# Fitting a helical minibinder to the loops of GreB

How can a helix grip a surface made of loops? This site mixes prolines, aromatic rings and aliphatic side chains with lysines and a histidine, so a binder has to cover nonpolar surface without stranding polar groups away from water. The target was transcription elongation factor GreB from an unclassified Anaeromyxobacter, and the binder had 70 residues in three helices. All structures and effects here came from a prediction model, and real binding may differ.

Target sequence: MKKGETPIKPTQPGSPLRYITPQGYRKIAAEHERIWTVLRPGIVAEVEAAAALGDRSENAEYIYGKRKLRELDRRLRFLSELMDGLTVLDPKPHPTGKAYFGAWVVVEDDEGEERAYRLVGPDEADASAGYISVDAPLGRALLGKAEGDRARVQRPAGKLVLTVVEVRWTPPHPGSTPR

Starting binder: MLTEEEKKEILEAVKKTYEEMKKEKGGEVSEAFIEFLLSIEIQQTKDLSAEEIIKALEELLEEFKKYAAQ

Co-folded model of the target and the binder:
């Protein structure tokens, strides 16, 4: 079956982990495109050049090139199957005002520091950018919260208590850390 | 508005995911997470107004709670 191992139907998605933002999908597609149009052709050319020298003895460039091609082909297959299994969901303001997939949540900690997080799927999570997976501890704690709600997160360093200052559906400031 | 058949399909999809998560994760699935799943399914099924989404969510969450309570 070419659909991979996760059954995905238009009306019966299996897991929220299959959702991705348009931006997240574009990043995955760009990696696939770069491998397909740049990296792989370069390695193919190297392998062909090495093969033209003959196989009279060990050929490190040929062996390395073939191994690299296998790695790239595995990555291409992985990315293709991933993209086939993802549902691109363009986040819309949720009418309840609660934080769900794609929402930006501006929070304030006990020390008065504000931070912004975006609730995303695991395929798009990036802690350095503030993109947190809805199935990670912080993401689960913020999921379903509205302005004024408090979220509690257990961490190895202790409890973290966050107050939701705002739920937004656009970035608070493009490409920058929150306030 | 969602038809009764659409509501039934949404509930069954969320129940299936809920049971899979309970089995995989040792049993705890929060109400907020169920609300999230229902919200996704509602929006995937039909383009609805905000009022329609809120009403459908309230109805389906109450029905799901009856299922989860047994």
């Amino acid at each position: 079956m070419k659909k991979g191992e996760t059954p995905i139907k238009p009306t019966q998605p299996g897991s929220p982990l299959r959702y991705i933002t348009p931006q997240g999908y574009r990043k995955i597609a760009a990696e696939h495109e770069r491998i397909w149009t740049v990296l792989r052709p370069g390695i193919v050319a190297e392998v062909e050049a090495a093969a033209a020298l003959g196989d009279r003895s060990e050929n490190a460039e040929y062996i390395y090139g073939k191994r690299k091609l296998r790695e790239l082909d595995r990555r291409l297959r992985f990315l293709s199957e991933l993209m086939d299994g993802l549902t691109v969901l363009d986040p819309k303001p949720h009418p309840t005002g609660k934080a769900y997939f794609g929402a930006w949540v501006v929070v304030e900690d006990d020390e008065g520091e504000e931070r912004a997080y975006r609730l995303v799927g695991p395929d798009e999570a990036d802690a350095s950018a503030g993109y947190i997976s809805v199935d990670a501890p912080l993401g689960r704690a913020l999921l379903g919260k509205a302005e004024g709600d408090r979220a509690r997160v257990q961490r190895p360093a202790g409890k973290l208590v966050l107050t939701v200052v705002e739920v937004r559906w656009t970035p608070p400031h493009p490409g920058s850390t929150p306030r | 508005m969602l038809t009764e058949e659409e509501k039934k399909e949404i509930l069954e999809a969320v129940k299936k995911t809920y049971e899979e998560m309970k089995k995989e994760k040792g049993g705890e699935v929060s109400e907020a997470f169920i609300e999230f799943l229902l919200s996704i399914e509602i929006q995937q099924t039909k383009d609805l107004s905000a009022e329609e989404i809120i009403k459908a969510l309230e109805e389906l969450l109450e029905e799901f709670k009856k299922y989860a309570a047994q």

The model could not place the starting binder on GreB with confidence. Each step mutated the running best and was compared with it.

## Step 1: Phe36→Gln/Leu37→Ile/Glu41→Lys

Phe36→Gln/Leu37→Ile/Glu41→Lys, all in binder helix 2, left predicted binding essentially unchanged. The mutations replaced a ring with an amide, moved a branch closer to the backbone and reversed a charge. Neither design docked reliably, so there were no contacts to compare, and the start remained the running best.

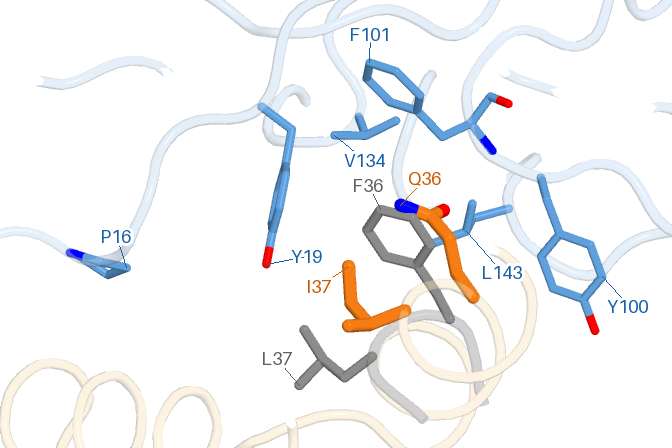
Phe36→Gln and Leu37→Ile near target Pro16, Tyr100 and Phe101, with old side chains in gray, new ones in orange and target residues in blue. In every panel, a dashed line is a polar contact in that particular model; only those that persist from model to model count as bonds in the text.

## Step 2: Phe33→Met

With Phe33→Met in helix 2, predicted binding improved. The binder now had a defined position, with Met33 resting against target Leu143. Methionine is nonpolar like phenylalanine but slimmer and more flexible, which may have let it settle where a rigid ring could not. This became the running best.

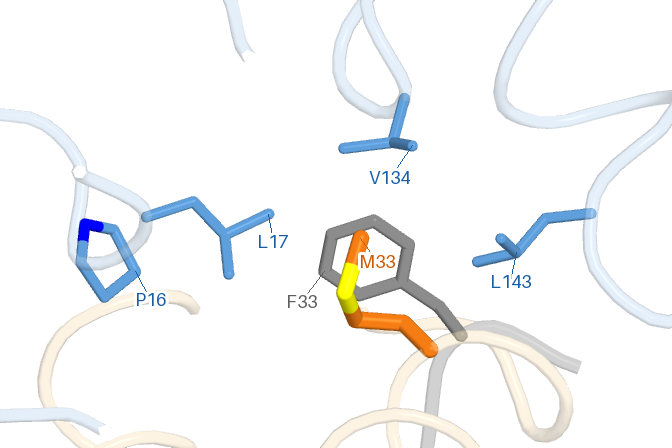
Phe33→Met with target Pro16, Leu17, Val134 and Leu143.

## Step 3: Ala32→Ile

Ala32→Ile, at the neighboring position, ranked lower and was dropped. Both side chains touched target Leu143, but with isoleucine the binder moved. Its Thr17 and Phe36 gained contacts with target Gly14 and Pro16, respectively, while Met33 lost Leu143 and Glu35 lost Tyr100. The extra bulk probably pushed helix 2 away from more useful partners.

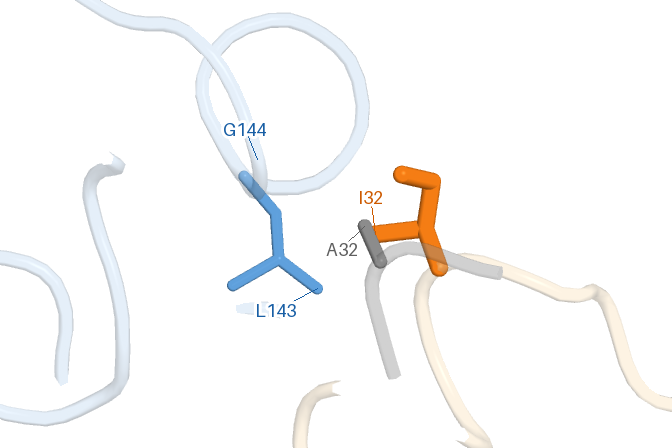
Ala32→Ile beside target Leu143 and Gly144.

## Step 4: Phe36→Met/Glu41→Gln

Phe36→Met/Glu41→Gln greatly improved predicted binding. Phe36 had lain against target Tyr19, Tyr100 and Phe101. In the repositioned binder, Met36 kept the latter two and exchanged Tyr19 for Pro16. Gln41 reached target Pro13, whereas the glutamate had lacked a consistent partner. Binder Ser39 also met Tyr100, and Ile53 met His94.

A flexible thioether plausibly suited this aromatic patch, and a neutral amide is easier to shield from water than a carboxylate. Neither mutation was tested alone, so the credit stayed shared. Both entered the running best.

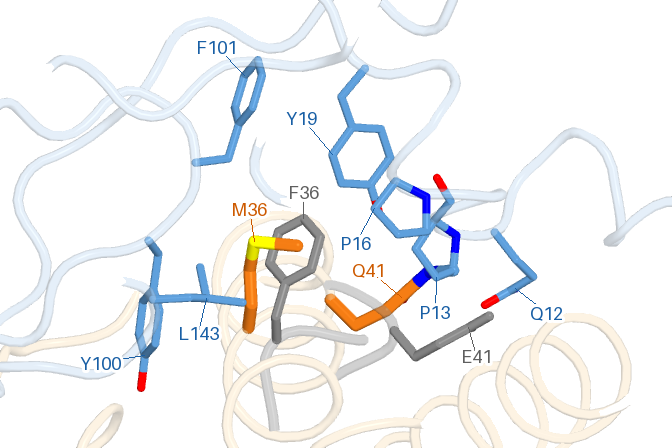
Phe36→Met and Glu41→Gln with target Pro13, Pro16, Tyr19, Tyr100 and Phe101.

## Step 5: Met33→Trp/Ser39→Asn/Gln43→Glu

Met33→Trp/Ser39→Asn/Gln43→Glu, all along helix 2, ranked much lower and was discarded. Trp33 kept target Leu143 but traded Pro16 for Val134. As the binder shifted, Met36 and Leu37 lost Pro16 too, though binder Thr17 picked it up. Asn39 preserved serine's hydrogen bond to target His94, and position 43 remained at the fringe. The bulky indole was the likeliest culprit, although it was not isolated.

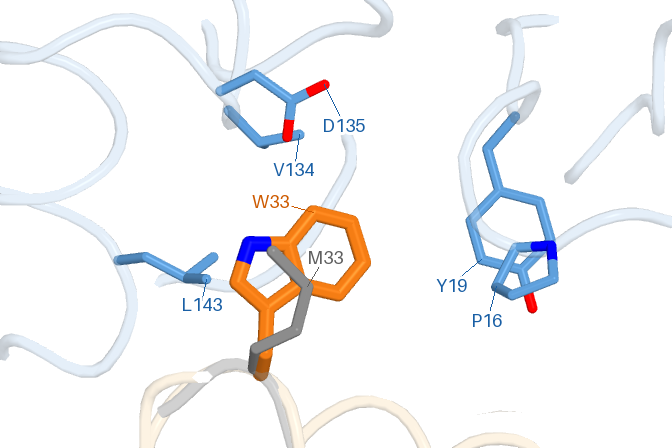
Met33→Trp with target Pro16, Val134 and Leu143.

## Step 6: Gln41→Asn

Predicted binding was about the same after Gln41→Asn. The shorter amide still lay against target Pro13, suggesting that the exact reach of this helix 2 side chain mattered little. The running best kept Gln41.

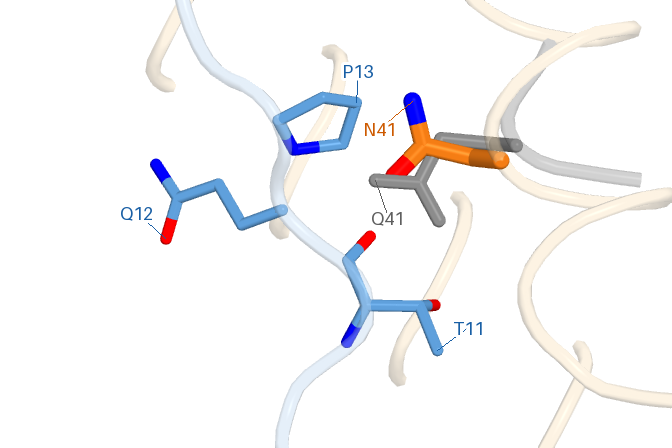
Gln41→Asn near target Thr11, Gln12 and Pro13.

## Step 7: Glu19→Pro/Glu20→Gln/Ile54→Val

Glu19→Pro/Glu20→Gln/Ile54→Val reduced predicted binding and was not retained. Positions 19 and 20, in helix 1, had no lasting hold on GreB before or after. In helix 3, Ile54 had rested on target Pro95, while the shorter valine only grazed Pro95 and Thr96. Binder Ile53 lost His94, although Glu24 gained a hydrogen bond to target Ser15 and contact with Leu17. Thinner packing could explain the decline, as could proline disrupting helix 1.

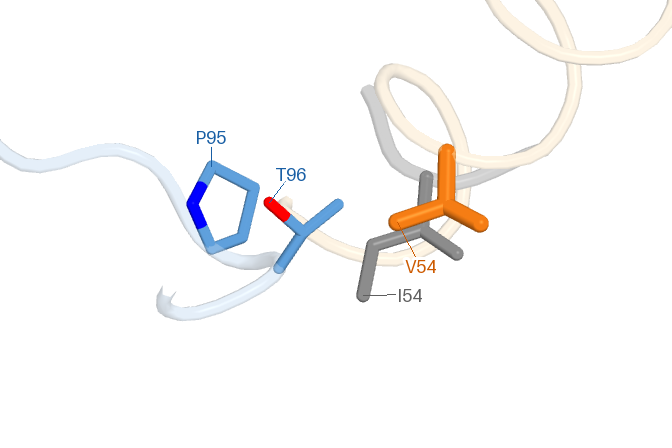
Ile54→Val beside target Pro95 and Thr96.

## Step 8: Glu35→Ser/Leu37→Phe/Ile54→Leu

The variant Glu35→Ser/Leu37→Phe/Ile54→Leu ranked below the running best and was set aside. Glu35, in helix 2, had formed a salt bridge with target Lys98 while lying against Tyr100. Short, neutral serine lost the bridge and hardly reached the ring. Phe37 kept leucine's contact with Pro16, but Leu54 moved from Pro95 to Thr96, and Ile53 lost His94. The missing charge pair was a plausible cause, with helix 3 packing possibly contributing.

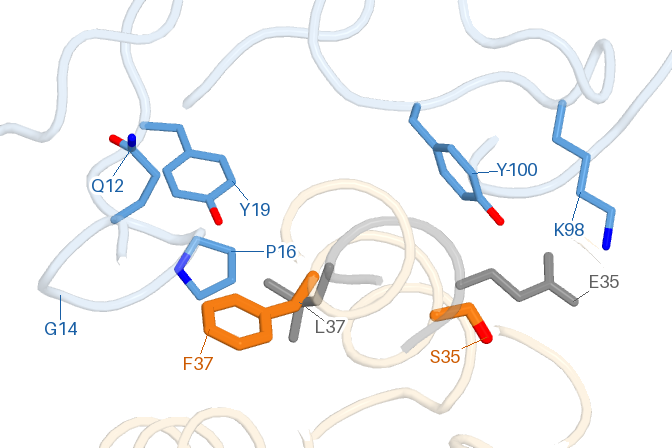
Leu37→Phe and Glu35→Ser with target Pro16, Lys98 and Tyr100.

## Step 9: Glu5→Lys/Ala68→Leu

Glu5→Lys/Ala68→Leu made no appreciable difference to predicted binding, and the running best stood. These positions, near the binder's two ends, stayed clear of GreB. Binder Ser39 lost target Tyr100 and Ile53 lost His94, which suggested that neither contact was critical.

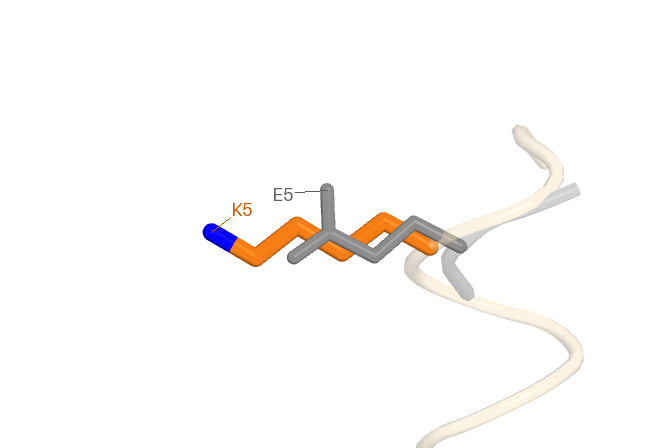
Glu5→Lys, with no target residue close enough to be drawn.

## Step 10: Met33→Asn/Glu35→Arg/Ala50→Phe

After Met33→Asn/Glu35→Arg/Ala50→Phe, predicted binding was sharply reduced, and the variant was rejected. The model no longer found a dependable docking position. Judging from the earlier structure, asparagine put a polar group where methionine had covered target Pro16 and Leu143, arginine faced the like charge of Lys98, and phenylalanine added bulk where helix 3 met Pro95. Any of these could have contributed.

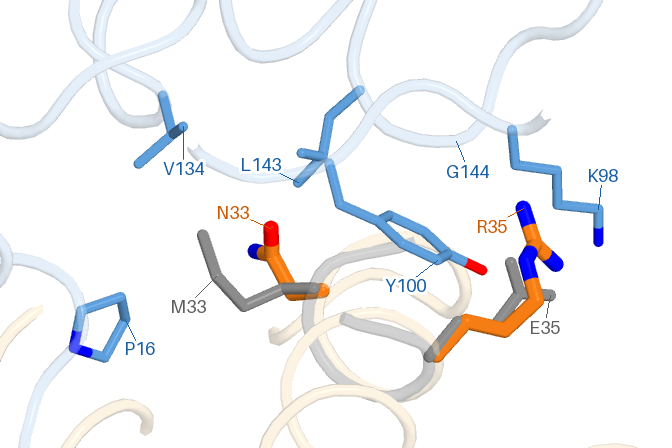
Glu35→Arg and Met33→Asn laid onto the earlier design's pose, with target Pro16, Lys98, Tyr100 and Leu143.

## Step 11: Glu19→Ala/Met33→Glu/Ile40→Lys

Glu19→Ala/Met33→Glu/Ile40→Lys ranked far lower and was not carried forward. Its placement on GreB was uncertain. Position 19 had been off the interface, but Met33 had covered target Pro16 and Leu143, and Ile40 had covered Tyr19 and Leu89. Burying charges at these nonpolar spots would mean stripping away their water with little in return, a likely reason for the loss.

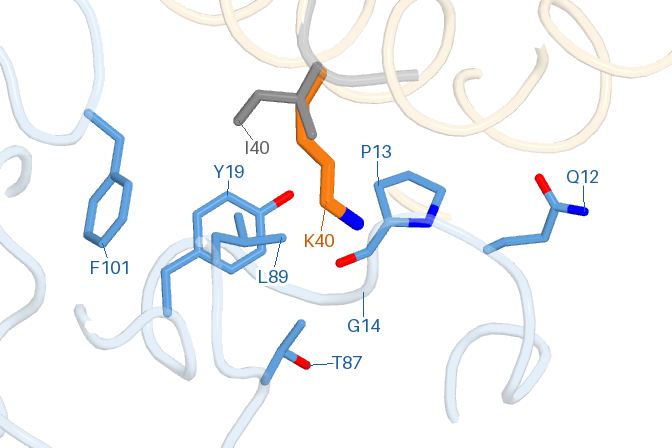
Ile40→Lys laid onto the earlier design's pose, with target Tyr19, Leu89 and Phe101.

## Step 12: Ser39→Gly/Ile40→Met

Ser39→Gly/Ile40→Met, in helix 2, reduced predicted binding, so the running best stayed. Met40 touched target Tyr19 and Leu89 just as isoleucine had. Glycine, however, gave up the hydrogen bond to His94 and the contact with Tyr100, and binder Ile53 also lost His94. The missing hydroxyl and glycine's poor helix propensity both offered explanations, though a poorer fit of Met40 could not be excluded.

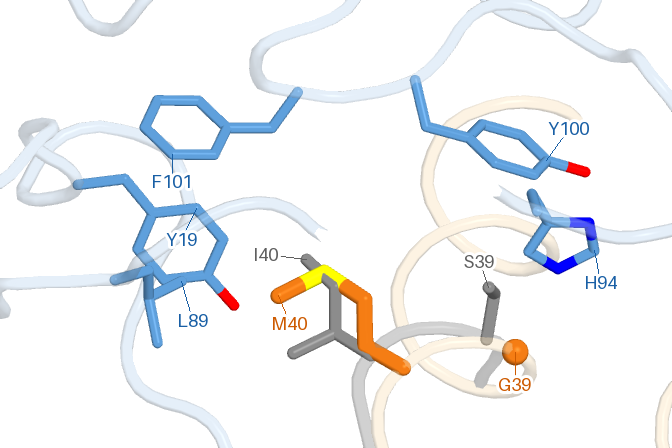
Ile40→Met and Ser39→Gly with target Tyr19, Leu89, His94 and Tyr100.

## Step 13: Glu19→Leu/Ala32→Gln/Glu35→Ala

Predicted binding fell steeply with Glu19→Leu/Ala32→Gln/Glu35→Ala, and none was kept. Leu19 stayed off the target, and Gln32 touched Leu143 as alanine had. Ala35 still met Tyr100 but could not pair with Lys98, and Ile53 lost His94. The variant combined two apparent liabilities, a larger residue at 32 and no acid at 35, which may explain the size of the drop.

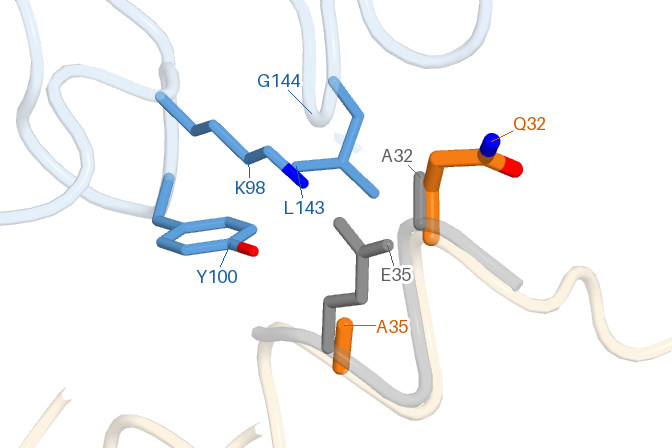
Ala32→Gln and Glu35→Ala with target Lys98, Tyr100 and Leu143.

## Step 14: Glu9→Arg/Met33→Ile/Ala50→Leu

Glu9→Arg/Met33→Ile/Ala50→Leu ranked far below the running best and was discarded. Position 9, in helix 1, stayed away from GreB. Ile33 retained target Leu143 but missed Pro16, while Leu50 kept alanine's contact with Pro95. Ser39 lost Tyr100 and Ile53 lost His94, as in the neutral step 9. These modest changes did not fully explain the large drop, though branched isoleucine may have fitted less well than methionine.

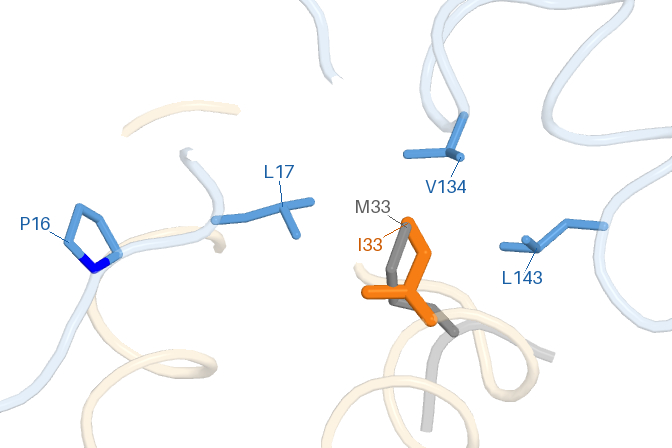
Met33→Ile with target Pro16, Leu17, Val134 and Leu143.

## Step 15: Glu35→Asp

On its own, Glu35→Asp reduced predicted binding. Aspartate kept the salt bridge to target Lys98 and the contact with Tyr100, and even added hydrogen bonds to His94 and Tyr100. Binder Glu20, Leu37 and Gln43 gained contacts with target Gln12, Pro13 and Lys92, respectively. However, Ser39 no longer nestled against His94 and Tyr100, and Ala50 left Pro95. The shorter acid seemingly made its bonds at the expense of the surrounding fit. Glu35 stayed.

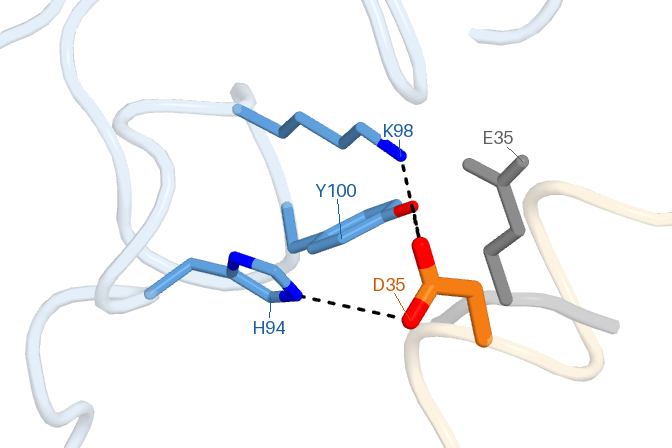
Glu35→Asp with target His94, Lys98 and Tyr100.

## Step 16: Glu24→Ala/Lys25→Ser/Ala68→Leu

Glu24→Ala/Lys25→Ser/Ala68→Leu ranked higher and became the running best. Glu24, in helix 1, had only brushed target Leu17, whereas Ala24 sat against Pro16. Ser25 gave up lysine's salt bridge to target Asp135, and Leu68 remained off the interface.

The binder shifted, so that Met33, Met36 and Leu37 all released Pro16. Both methionines gained Val134, and Met36 also reached Leu17. Trimming two long, charged side chains may have let helix 1 cover the proline while helix 2 settled among the aliphatic residues. No single mutation could be credited.

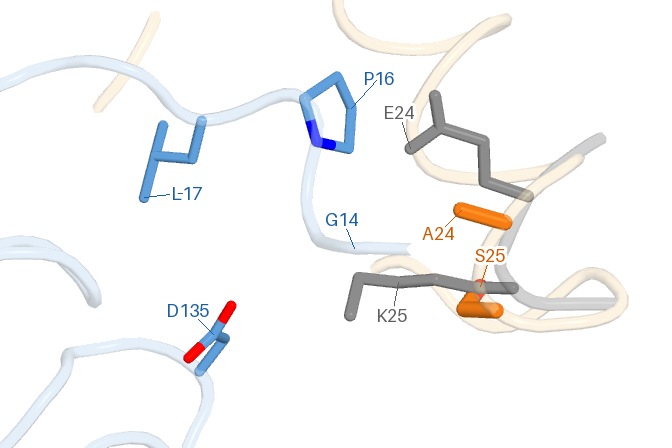
Lys25→Ser and Glu24→Ala with target Pro16, Leu17 and Asp135.

## Step 17: Met36→Trp

Met36→Trp greatly reduced predicted binding and was not kept. Methionine had touched target Leu17, Tyr100, Phe101, Val134 and Leu143. Tryptophan kept the two aromatics but exchanged the aliphatic partners for Pro16 and Tyr19. The binder moved, returning Met33 and Leu37 to Pro16 and bringing Ser39 against His94, while Met33 lost Val134, Gln44 lost Leu89 and Ala50 lost Pro95. The rigid indole was probably too large for the space methionine had filled.

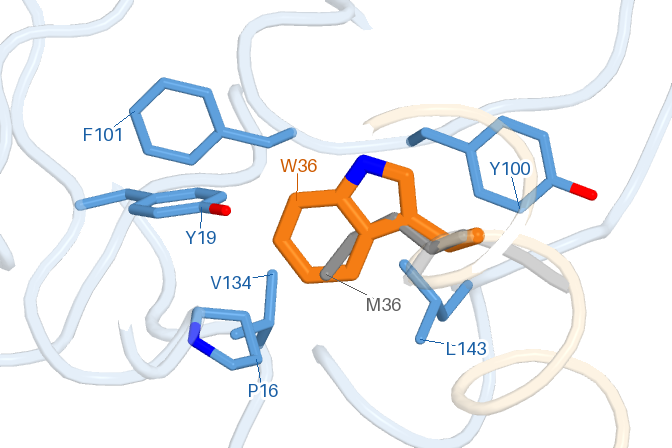
Met36→Trp, with the old binder laid onto the new pose, near target Pro16, Tyr100, Phe101, Val134 and Leu143.

## The overall best design

The best design came from step 16 and carried Glu24→Ala/Lys25→Ser/Phe33→Met/Phe36→Met/Glu41→Gln/Ala68→Leu. It ranked far above the start, and its interface was predicted with confidence.

Final binder: MLTEEEKKEILEAVKKTYEEMKKASGGEVSEAMIEMLLSIQIQQTKDLSAEEIIKALEELLEEFKKYLAQ

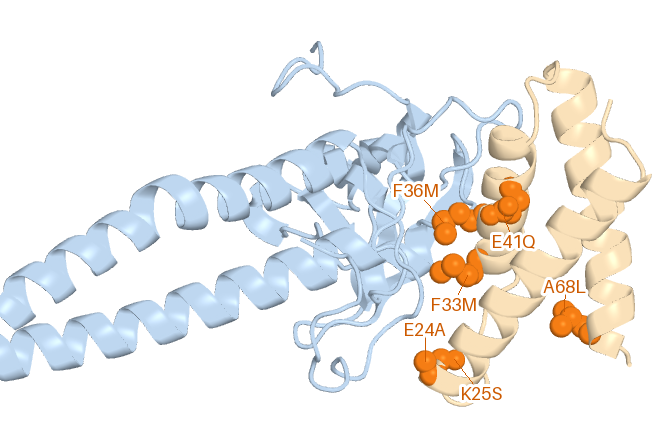
The whole final complex, with the target in pale blue, the binder in pale orange and side chains that differ from the start as orange spheres.

## What the predictions favor at this site

The predictions favored flexible, nonpolar side chains at the center of helix 2: Met33 against target Val134 and Leu143, and Met36 between those residues, Leu17, Tyr100 and Phe101. Beside them, binder position 32 did best as a small alanine against Leu143, and Ile40 supplied nonpolar cover for Tyr19 and Leu89, with Gln44 also touching Leu89.

At the polar edge, the preferred residues were Glu35, pairing with target Lys98 and hydrogen bonding to Tyr100, and Ser39, hydrogen bonding to His94. Both length and charge seemed to matter at 35. The flanking helices covered target prolines, with binder Met21 and Ala24 on Pro16, and Ala50, Ile53 and Ile54 on Pro95. Several of these supporting positions were changed only in combination or not at all, so their requirements were less certain.

The predictions argued against large rings at 33 or 36, extra bulk at 32, polar or charged groups at 33, a charge at 40, and shortening or removing the acid at 35. Overall, the fit of the nonpolar center appeared to matter more than adding polar bonds around it.